# Side-chain substitutions in a minibinder for GTP cyclohydrolase 1

The target is GTP cyclohydrolase 1 from an unclassified member of Candidatus Eisenbacteria, and the binder is a 64-residue protein with two helices joined by a loop. All structures and binding outcomes described here are computed predictions, and none comes from an experiment.

Target sequence: MPSSAPFPRGRLWGRPRRRPASEVHVSSQPRGRDRGAVERAVAELIRGLGLDPSRDPELAQTPSRVADLYLEVFSGLEPDSEPDLVTFPHSGSDDLVAVRDLPFHSLCVHHFIPFFGRAHLVYVPGERIIGVSGVARLVDHYARRPQLQERMTAQIADHVEKLLRPRGVAVLLEARHLCMEMRGVRRFGRVETRVVRGALRDTPWTELWSGGRRKAGR

Starting binder sequence: MTIDEQFRELYQEFLEFYQNSQKLYKKQGFGKKDFFIMELFYEEAKAIIAAFFFKRTGKKFKFN

In silico complex, binder last:
Amino acid sequence: MPSSAPFPRGRLWGRPRRRPASEVHVSSQPRGRDRGAVERAVAELIRGLGLDPSRDPELAQTPSRVADLYLEVFSGLEPDSEPDLVTFPHSGSDDLVAVRDLPFHSLCVHHFIPFFGRAHLVYVPGERIIGVSGVARLVDHYARRPQLQERMTAQIADHVEKLLRPRGVAVLLEARHLCMEMRGVRRFGRVETRVVRGALRDTPWTELWSGGRRKAGR
Amino acid sequence: MTIDEQFRELYQEFLEFYQNSQKLYKKQGFGKKDFFIMELFYEEAKAIIAAFFFKRTGKKFKFN
């Protein structure tokens, strides 16, 4: 029965898909980015619209500019882009650490239209803690990709769990999406997404999000 | 609220967000590349706001 020994190792990788962002193997990472390919694609898009970049001075540099734009705003896709975050040892066991009101911006996967808002992180420290700068860099790493807000929220939580090994973690993103605002739908406000894990799952809502609650905004 | 006022409020909220992001980056020692990327997001959002305002009203949006 040849499947018993090799299959347990294959079984490890063939099980029903549980795919937290922290389990993405770098060795299966996408190909490196190809600026030339992006530039050519934009030129083809313009030609598909019935225009000709070679015959319109206002469009001549558009393929190059758009390629540069997307390579920069999506820099979180670079294989080497994962930030090298400074962490500190922690000796207290029951403190809540909260980093609130961190602005972020991203582009949605649907049309690459901006959404922007604030990120909040609350955790019960385990072995390590991280400063505000580290949280901001972590948020930007995931924001600099074509995104879904709910996916981004989960990715941040997964990274914090891997990096800090906290006893509990809660991540809240609240953002306005320009695509929803541009359709003229009245009463569209902020979109809120949350991930709560470990020791914080039983924490009262107000203790997690009190800073976010007091931001009435408009 | 008029369409003009709605777009003005949206832009003002976005501008406040952008300014707060600049303050965060400066306070936390972010580099020139990070500021450049943030500027690219800002320009993209402005372009989108202007385009949609024009589509809805026939007018150019003043960013003043």

The site on the target centres on strands bearing Pro103, His105, Pro114 and Phe116. Helices beside them contribute Leu69 and Glu72, the charged group of Arg137, Asp140 and Arg144, and the nonpolar pair Leu178 and Met182. Each round makes substitutions in the template, meaning the best design so far, and is judged against it. The starting binder is the first template.

Round 1. With phenylalanine 41 changed to valine in the binder's second helix, predicted binding to the target is far worse. Phe41 rests against target His105, whereas the valine variant cannot be placed on the target with confidence. Valine is still hydrophobic, so the loss suggests that the reach or flat face of the ring matters. The template keeps Phe41.

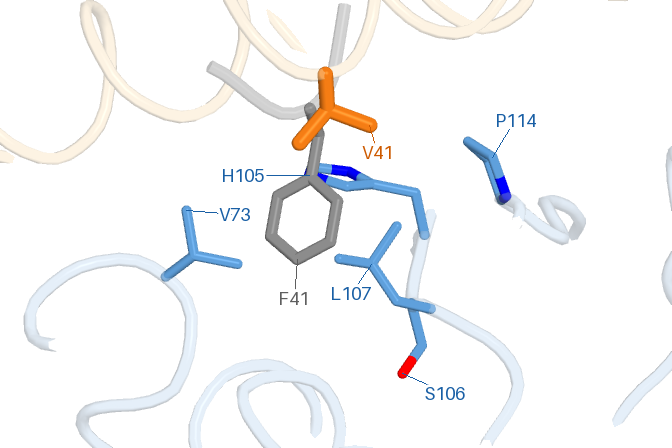
Phenylalanine 41 (gray) to valine (orange), with target Val73, His105, Ser106, Leu107 and Pro114 in blue. Only one of the repeated predictions is pictured each time, with dashes for its possible hydrogen bonds; a bond that most other predictions lack is treated as absent in the text.

Round 2. Modelled binding with phenylalanine 30 changed to glycine worsens sharply. From the binder's loop, Phe30 covers target Ala136 and Arg137. Glycine makes no lasting contact, and the backbone hydrogen bond from binder Gln28 to target Arg137 also disappears. The ring probably both buries surface and steadies the turn between the helices, and it is retained.

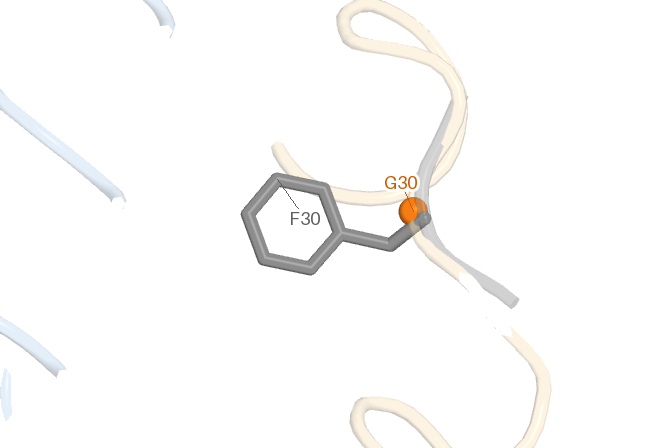
Phenylalanine 30 to glycine, with the earlier binder laid onto the new pose and no target residue near enough to draw.

Round 3. For the variant with glycine 29 to aspartate and aspartate 34 to lysine, predicted engagement of the target wanes greatly. Gly29, in the loop, only grazes target Arg137, while Asp34, in the second helix, forms a salt bridge with target Arg144. No reliable pose emerges for the variant. Lysine may repel the arginine, or the loop may need glycine's flexibility, but the pair cannot separate these explanations. Neither substitution is kept.

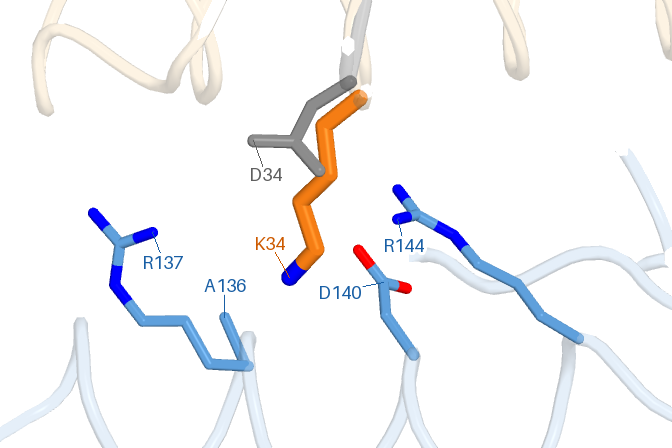
Aspartate 34 to lysine, with the variant laid onto the earlier pose beside target Ala136, Arg137, Asp140 and Arg144.

Round 4. Under the substitution of serine 21 to aspartate in the first helix, computed binding is essentially unaffected. Aspartate preserves serine's contact with target Pro103 and adds a hydrogen bond to His105. Meanwhile binder Phe17 trades target Pro103, Phe104 and His105 for Gly117 and Arg118, and binder Asn20 reaches Pro103. Gains and losses appear to cancel, and the template stands.

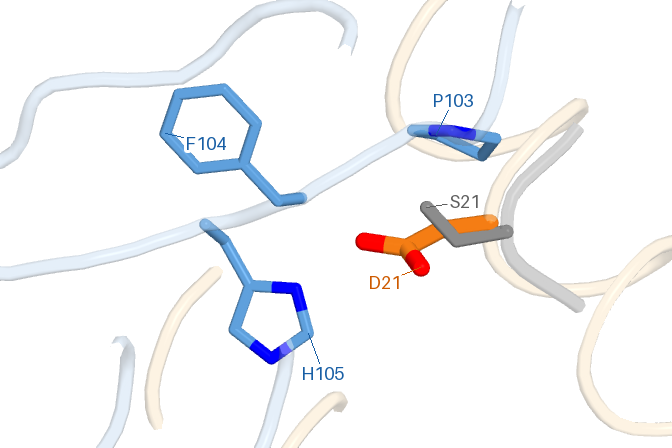
Serine 21 to aspartate, beside target Pro103, Phe104 and His105.

Round 5. Predicted binding with aspartate 34 changed to glutamate worsens. The charge is the same, but the side chain is one methylene longer, and its salt bridge moves from target Arg144 to Arg137. This suggests that the placement of the charge matters as well as its sign. Asp34 stays.

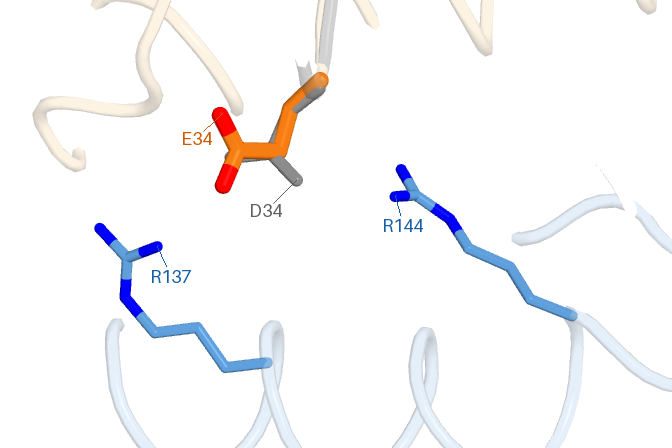
Aspartate 34 to glutamate, with target Arg137 and Arg144.

Round 6. For the variant with leucine 10 to glutamine and phenylalanine 36 to asparagine, modelled engagement falls steeply. In the first helix, Leu10 lies against target Leu178 and Glu181; glutamine leaves Leu178, hydrogen bonds to Glu181 and touches Phe188. In the second helix, asparagine loses the contact of Phe36 with target Glu72. Binder Glu13 also loses its salt bridge to target Arg190, although binder Phe17 and Asp34 gain contacts. Reduced nonpolar burial at either substituted position could be responsible, and both changes are dropped.

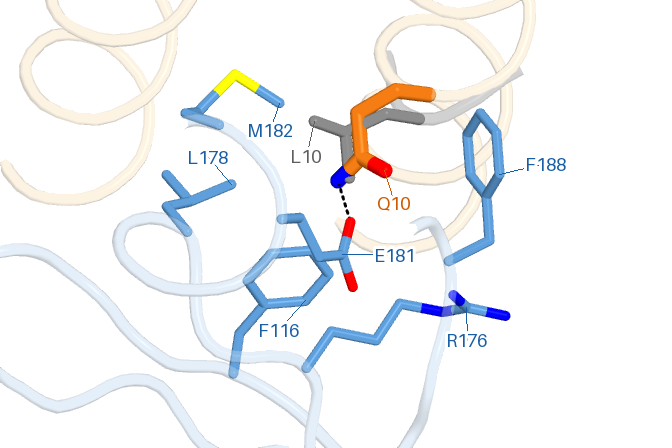
Leucine 10 to glutamine, among target Phe116, Arg176, Leu178, Glu181, Met182 and Phe188.

Round 7. Under leucine 10 to phenylalanine and methionine 38 to arginine, expected binding is far worse. Leu10 meets target Leu178 and Glu181, and Met38, in the second helix, meets target His105. The variant's placement is too uncertain for its contacts to be read. A ring may crowd position 10, or a charge may be costly to bury at position 38. The template is unchanged.

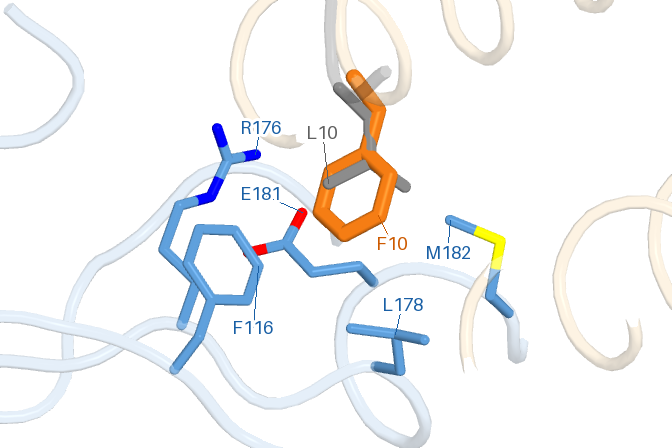
Leucine 10 to phenylalanine, near target Phe116, Arg176, Leu178, Glu181 and Met182.

Round 8. Computed binding with tyrosine 25 changed to glutamine and isoleucine 48 to valine worsens greatly. Tyr25, in the first helix, hydrogen bonds to target Asp140 and Arg144, while the shorter glutamine finds no stable partner. In the second helix, valine exchanges the contacts of Ile48 with target Pro114 and Met182 for Leu178. Binder Leu24 also parts from target Leu102. Both substitutions shorten a contacting side chain, so either may contribute, and neither is retained.

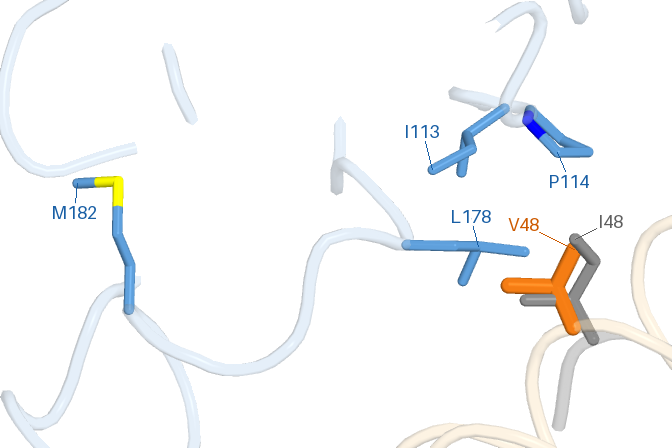
Isoleucine 48 to valine, with target Ile113, Pro114, Leu178 and Met182.

Round 9. For the variant with glutamine 6 to glutamate and phenylalanine 36 to arginine, predicted engagement intensifies. Where Phe36 sets a nonpolar ring against target Glu72, arginine forms a salt bridge. In the first helix, Gln6 has no regular partner, and glutamate just brushes target Arg187. Both new charges complement their target neighbours, a plausible source of the gain, though their shares are unknown. This variant becomes the template.

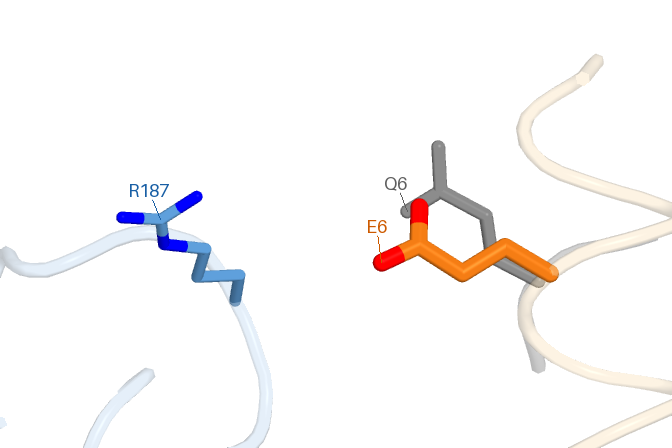
Glutamine 6 to glutamate, near target Arg187.

Round 10. Under serine 21 to tryptophan and glutamate 44 to tryptophan, modelled binding is far worse. Trp21 adds target His105 to the existing Pro103 contact, and Trp44, in the second helix, adds target Leu107 and Pro114 to Leu69. However, binder Leu24 leaves target Leu102, and the hydrogen bonds from binder Tyr25 to target Arg144 and from binder Gln28 to target Arg137 break. One or both bulky rings may prop the surfaces apart. Both are discarded.

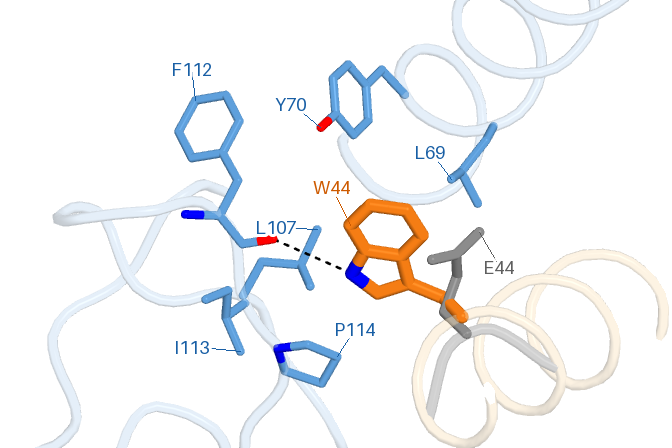
Glutamate 44 to tryptophan, among target Leu69, Tyr70, Leu107, Phe112, Ile113 and Pro114.

Round 11. Predicted binding with methionine 38 changed to leucine improves. In the current template Met38 only skims target His105, whereas leucine sits against it. The branched, less flexible side chain probably fits this spot more snugly. The gain comes even though binder Asp34 now lies near the like-charged target Asp140, and Leu38 joins the template.

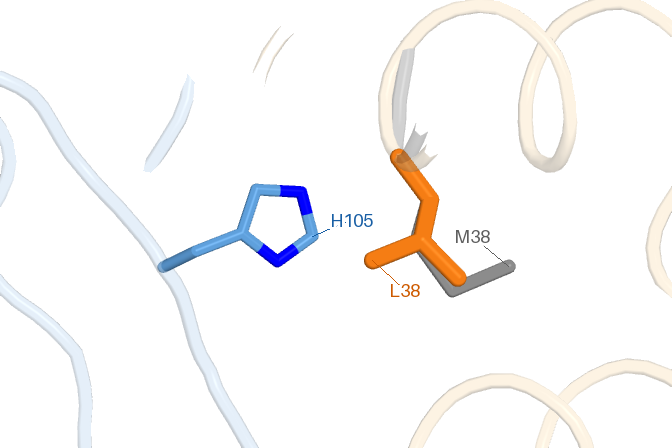
Methionine 38 to leucine, beside target His105.

Round 12. For the variant with serine 21 to glutamine and lysine 33 to arginine, computed engagement strengthens. Gln21 keeps the contact with target Pro103, hydrogen bonds to its backbone, and both touches and hydrogen bonds to His105. Unlike aspartate, its amide can donate as well as accept. In the second helix, Lys33 scarcely reaches target Glu72, Ser75 and Glu78, while arginine forms salt bridges with both glutamates, despite approaching the target's own Arg33. Either set of polar contacts could explain the gain, and both substitutions are carried forward.

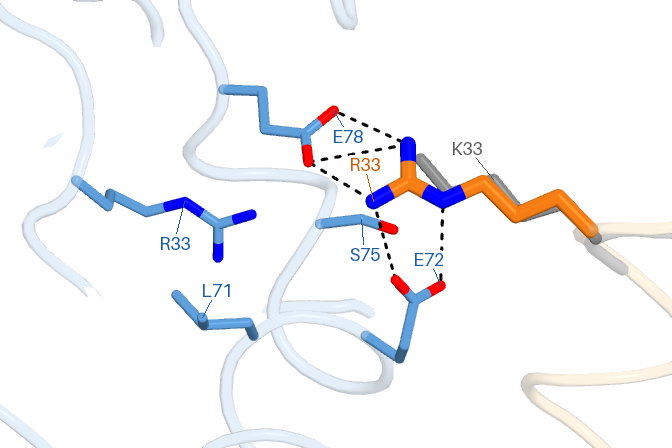
Binder lysine 33 to arginine, with target Arg33, Leu71, Glu72, Ser75 and Glu78.

Round 13. Under phenylalanine 30 to valine and alanine 45 to methionine, expected binding is worse. Like glycine, valine gives up the loop's hold on target Ala136 and Arg137. In the second helix, Met45 extends alanine's contact with target Pro114 to Phe116 and Leu178. Elsewhere, binder Gln21 loses its hydrogen bond to the target backbone, and binder Leu24 and Gln28 lose some packing. Round 2 makes the missing ring a likely cause, but methionine is not tested alone. The template stands.

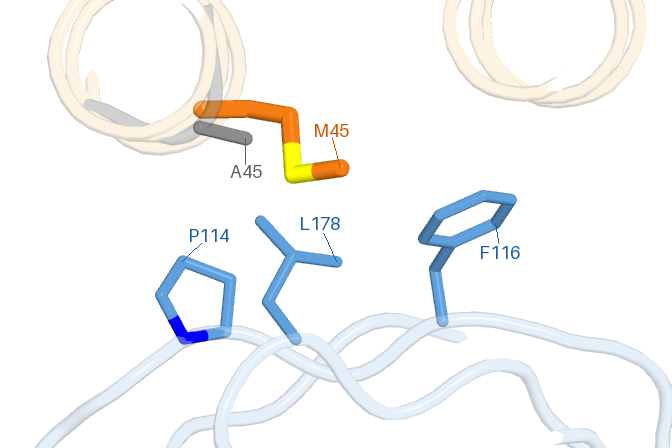
Alanine 45 to methionine, with target Pro114, Phe116 and Leu178.

Round 14. Modelled binding with glutamate 16 changed to asparagine and lysine 55 to threonine holds about level. Position 16, in the first helix, has no persistent target contact in either form. Lys55, in the second, only grazes target Glu181, and threonine lets that contact go. Both positions seem peripheral, and neither substitution is adopted.

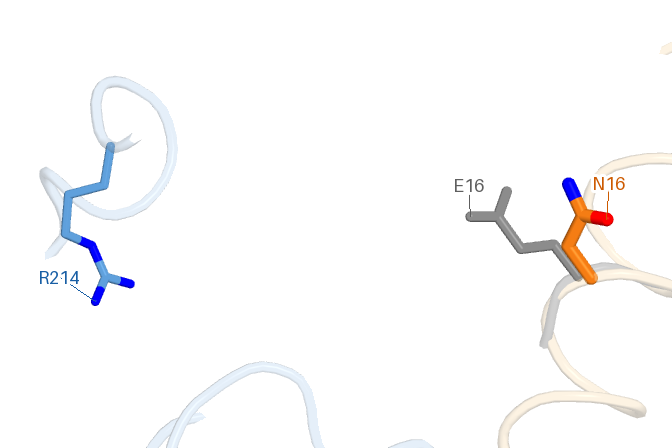
Glutamate 16 to asparagine, with target Arg214.

Round 15. For the variant with leucine 10 to glutamine and phenylalanine 14 to arginine, predicted engagement wanes sharply. Gln10 touches target Glu181 in place of leucine's partners, Leu178 and Phe188. One turn along the first helix, Arg14 preserves the contact of Phe14 with target Phe116, reaches Leu178 and forms a salt bridge with Glu181. Yet the binder shifts, gaining some contacts while losing others, including the salt bridge from binder Glu13 to target Arg190. Polar side chains probably suit this largely nonpolar patch poorly, and both are rejected.

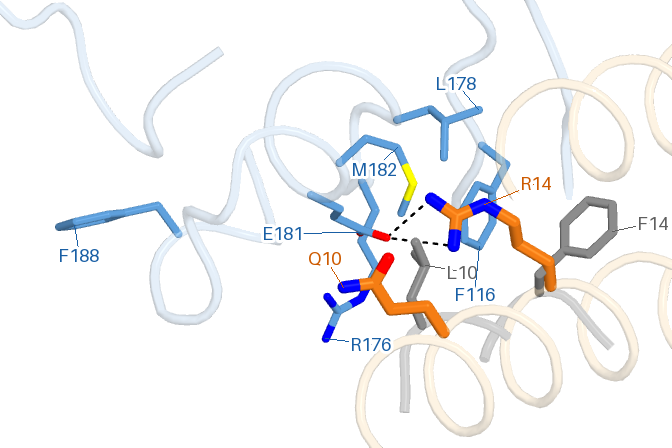
Leucine 10 to glutamine and phenylalanine 14 to arginine, among target Phe116, Arg176, Leu178, Glu181, Met182 and Phe188.

The best design is the template from round 12, which carries Glu6, Gln21, Arg33, Arg36 and Leu38. Its predicted binding is far better than that of the starting binder, and its interface is modelled with confidence.

Final binder sequence: MTIDEEFRELYQEFLEFYQNQQKLYKKQGFGKRDFRILELFYEEAKAIIAAFFFKRTGKKFKFN

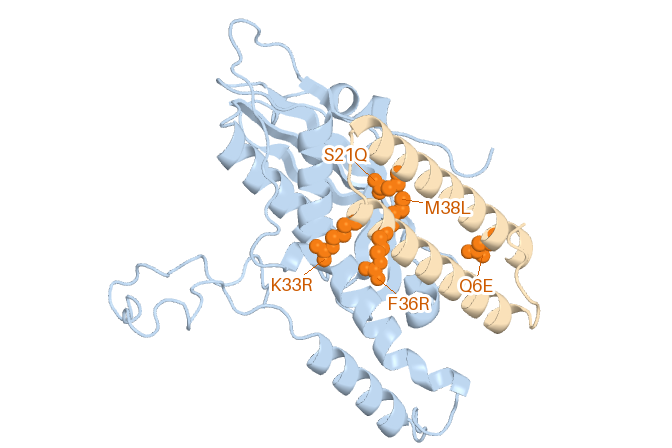
The final complex, with the target in pale blue, the binder in pale orange and the side chains that differ from the start as orange spheres.

For this target, the predictions favor a nonpolar centre bordered by well-placed polar groups. On the binder, Phe14, Phe17 and Phe41 cover the target's strands, Leu38 meets target His105, and Phe30 anchors the loop. Single substitutions support the rings at positions 30 and 41 and leucine at 38. The case for Leu10, Phe14, Ile48 and the hydrogen-bonding Tyr25 rests on paired changes.

At the border, the predictions favor aspartate at binder position 34, facing target Arg144. They also favor, as pairs, Gln21 with Arg33 and Glu6 with Arg36, although Arg36 is no longer among the steady contacts in the final model. The changes to avoid are shrinking the anchoring rings and lengthening Asp34 and, less certainly, reversing its charge, making positions 10, 14 or 38 polar, or crowding positions 10, 21 or 44 with large rings.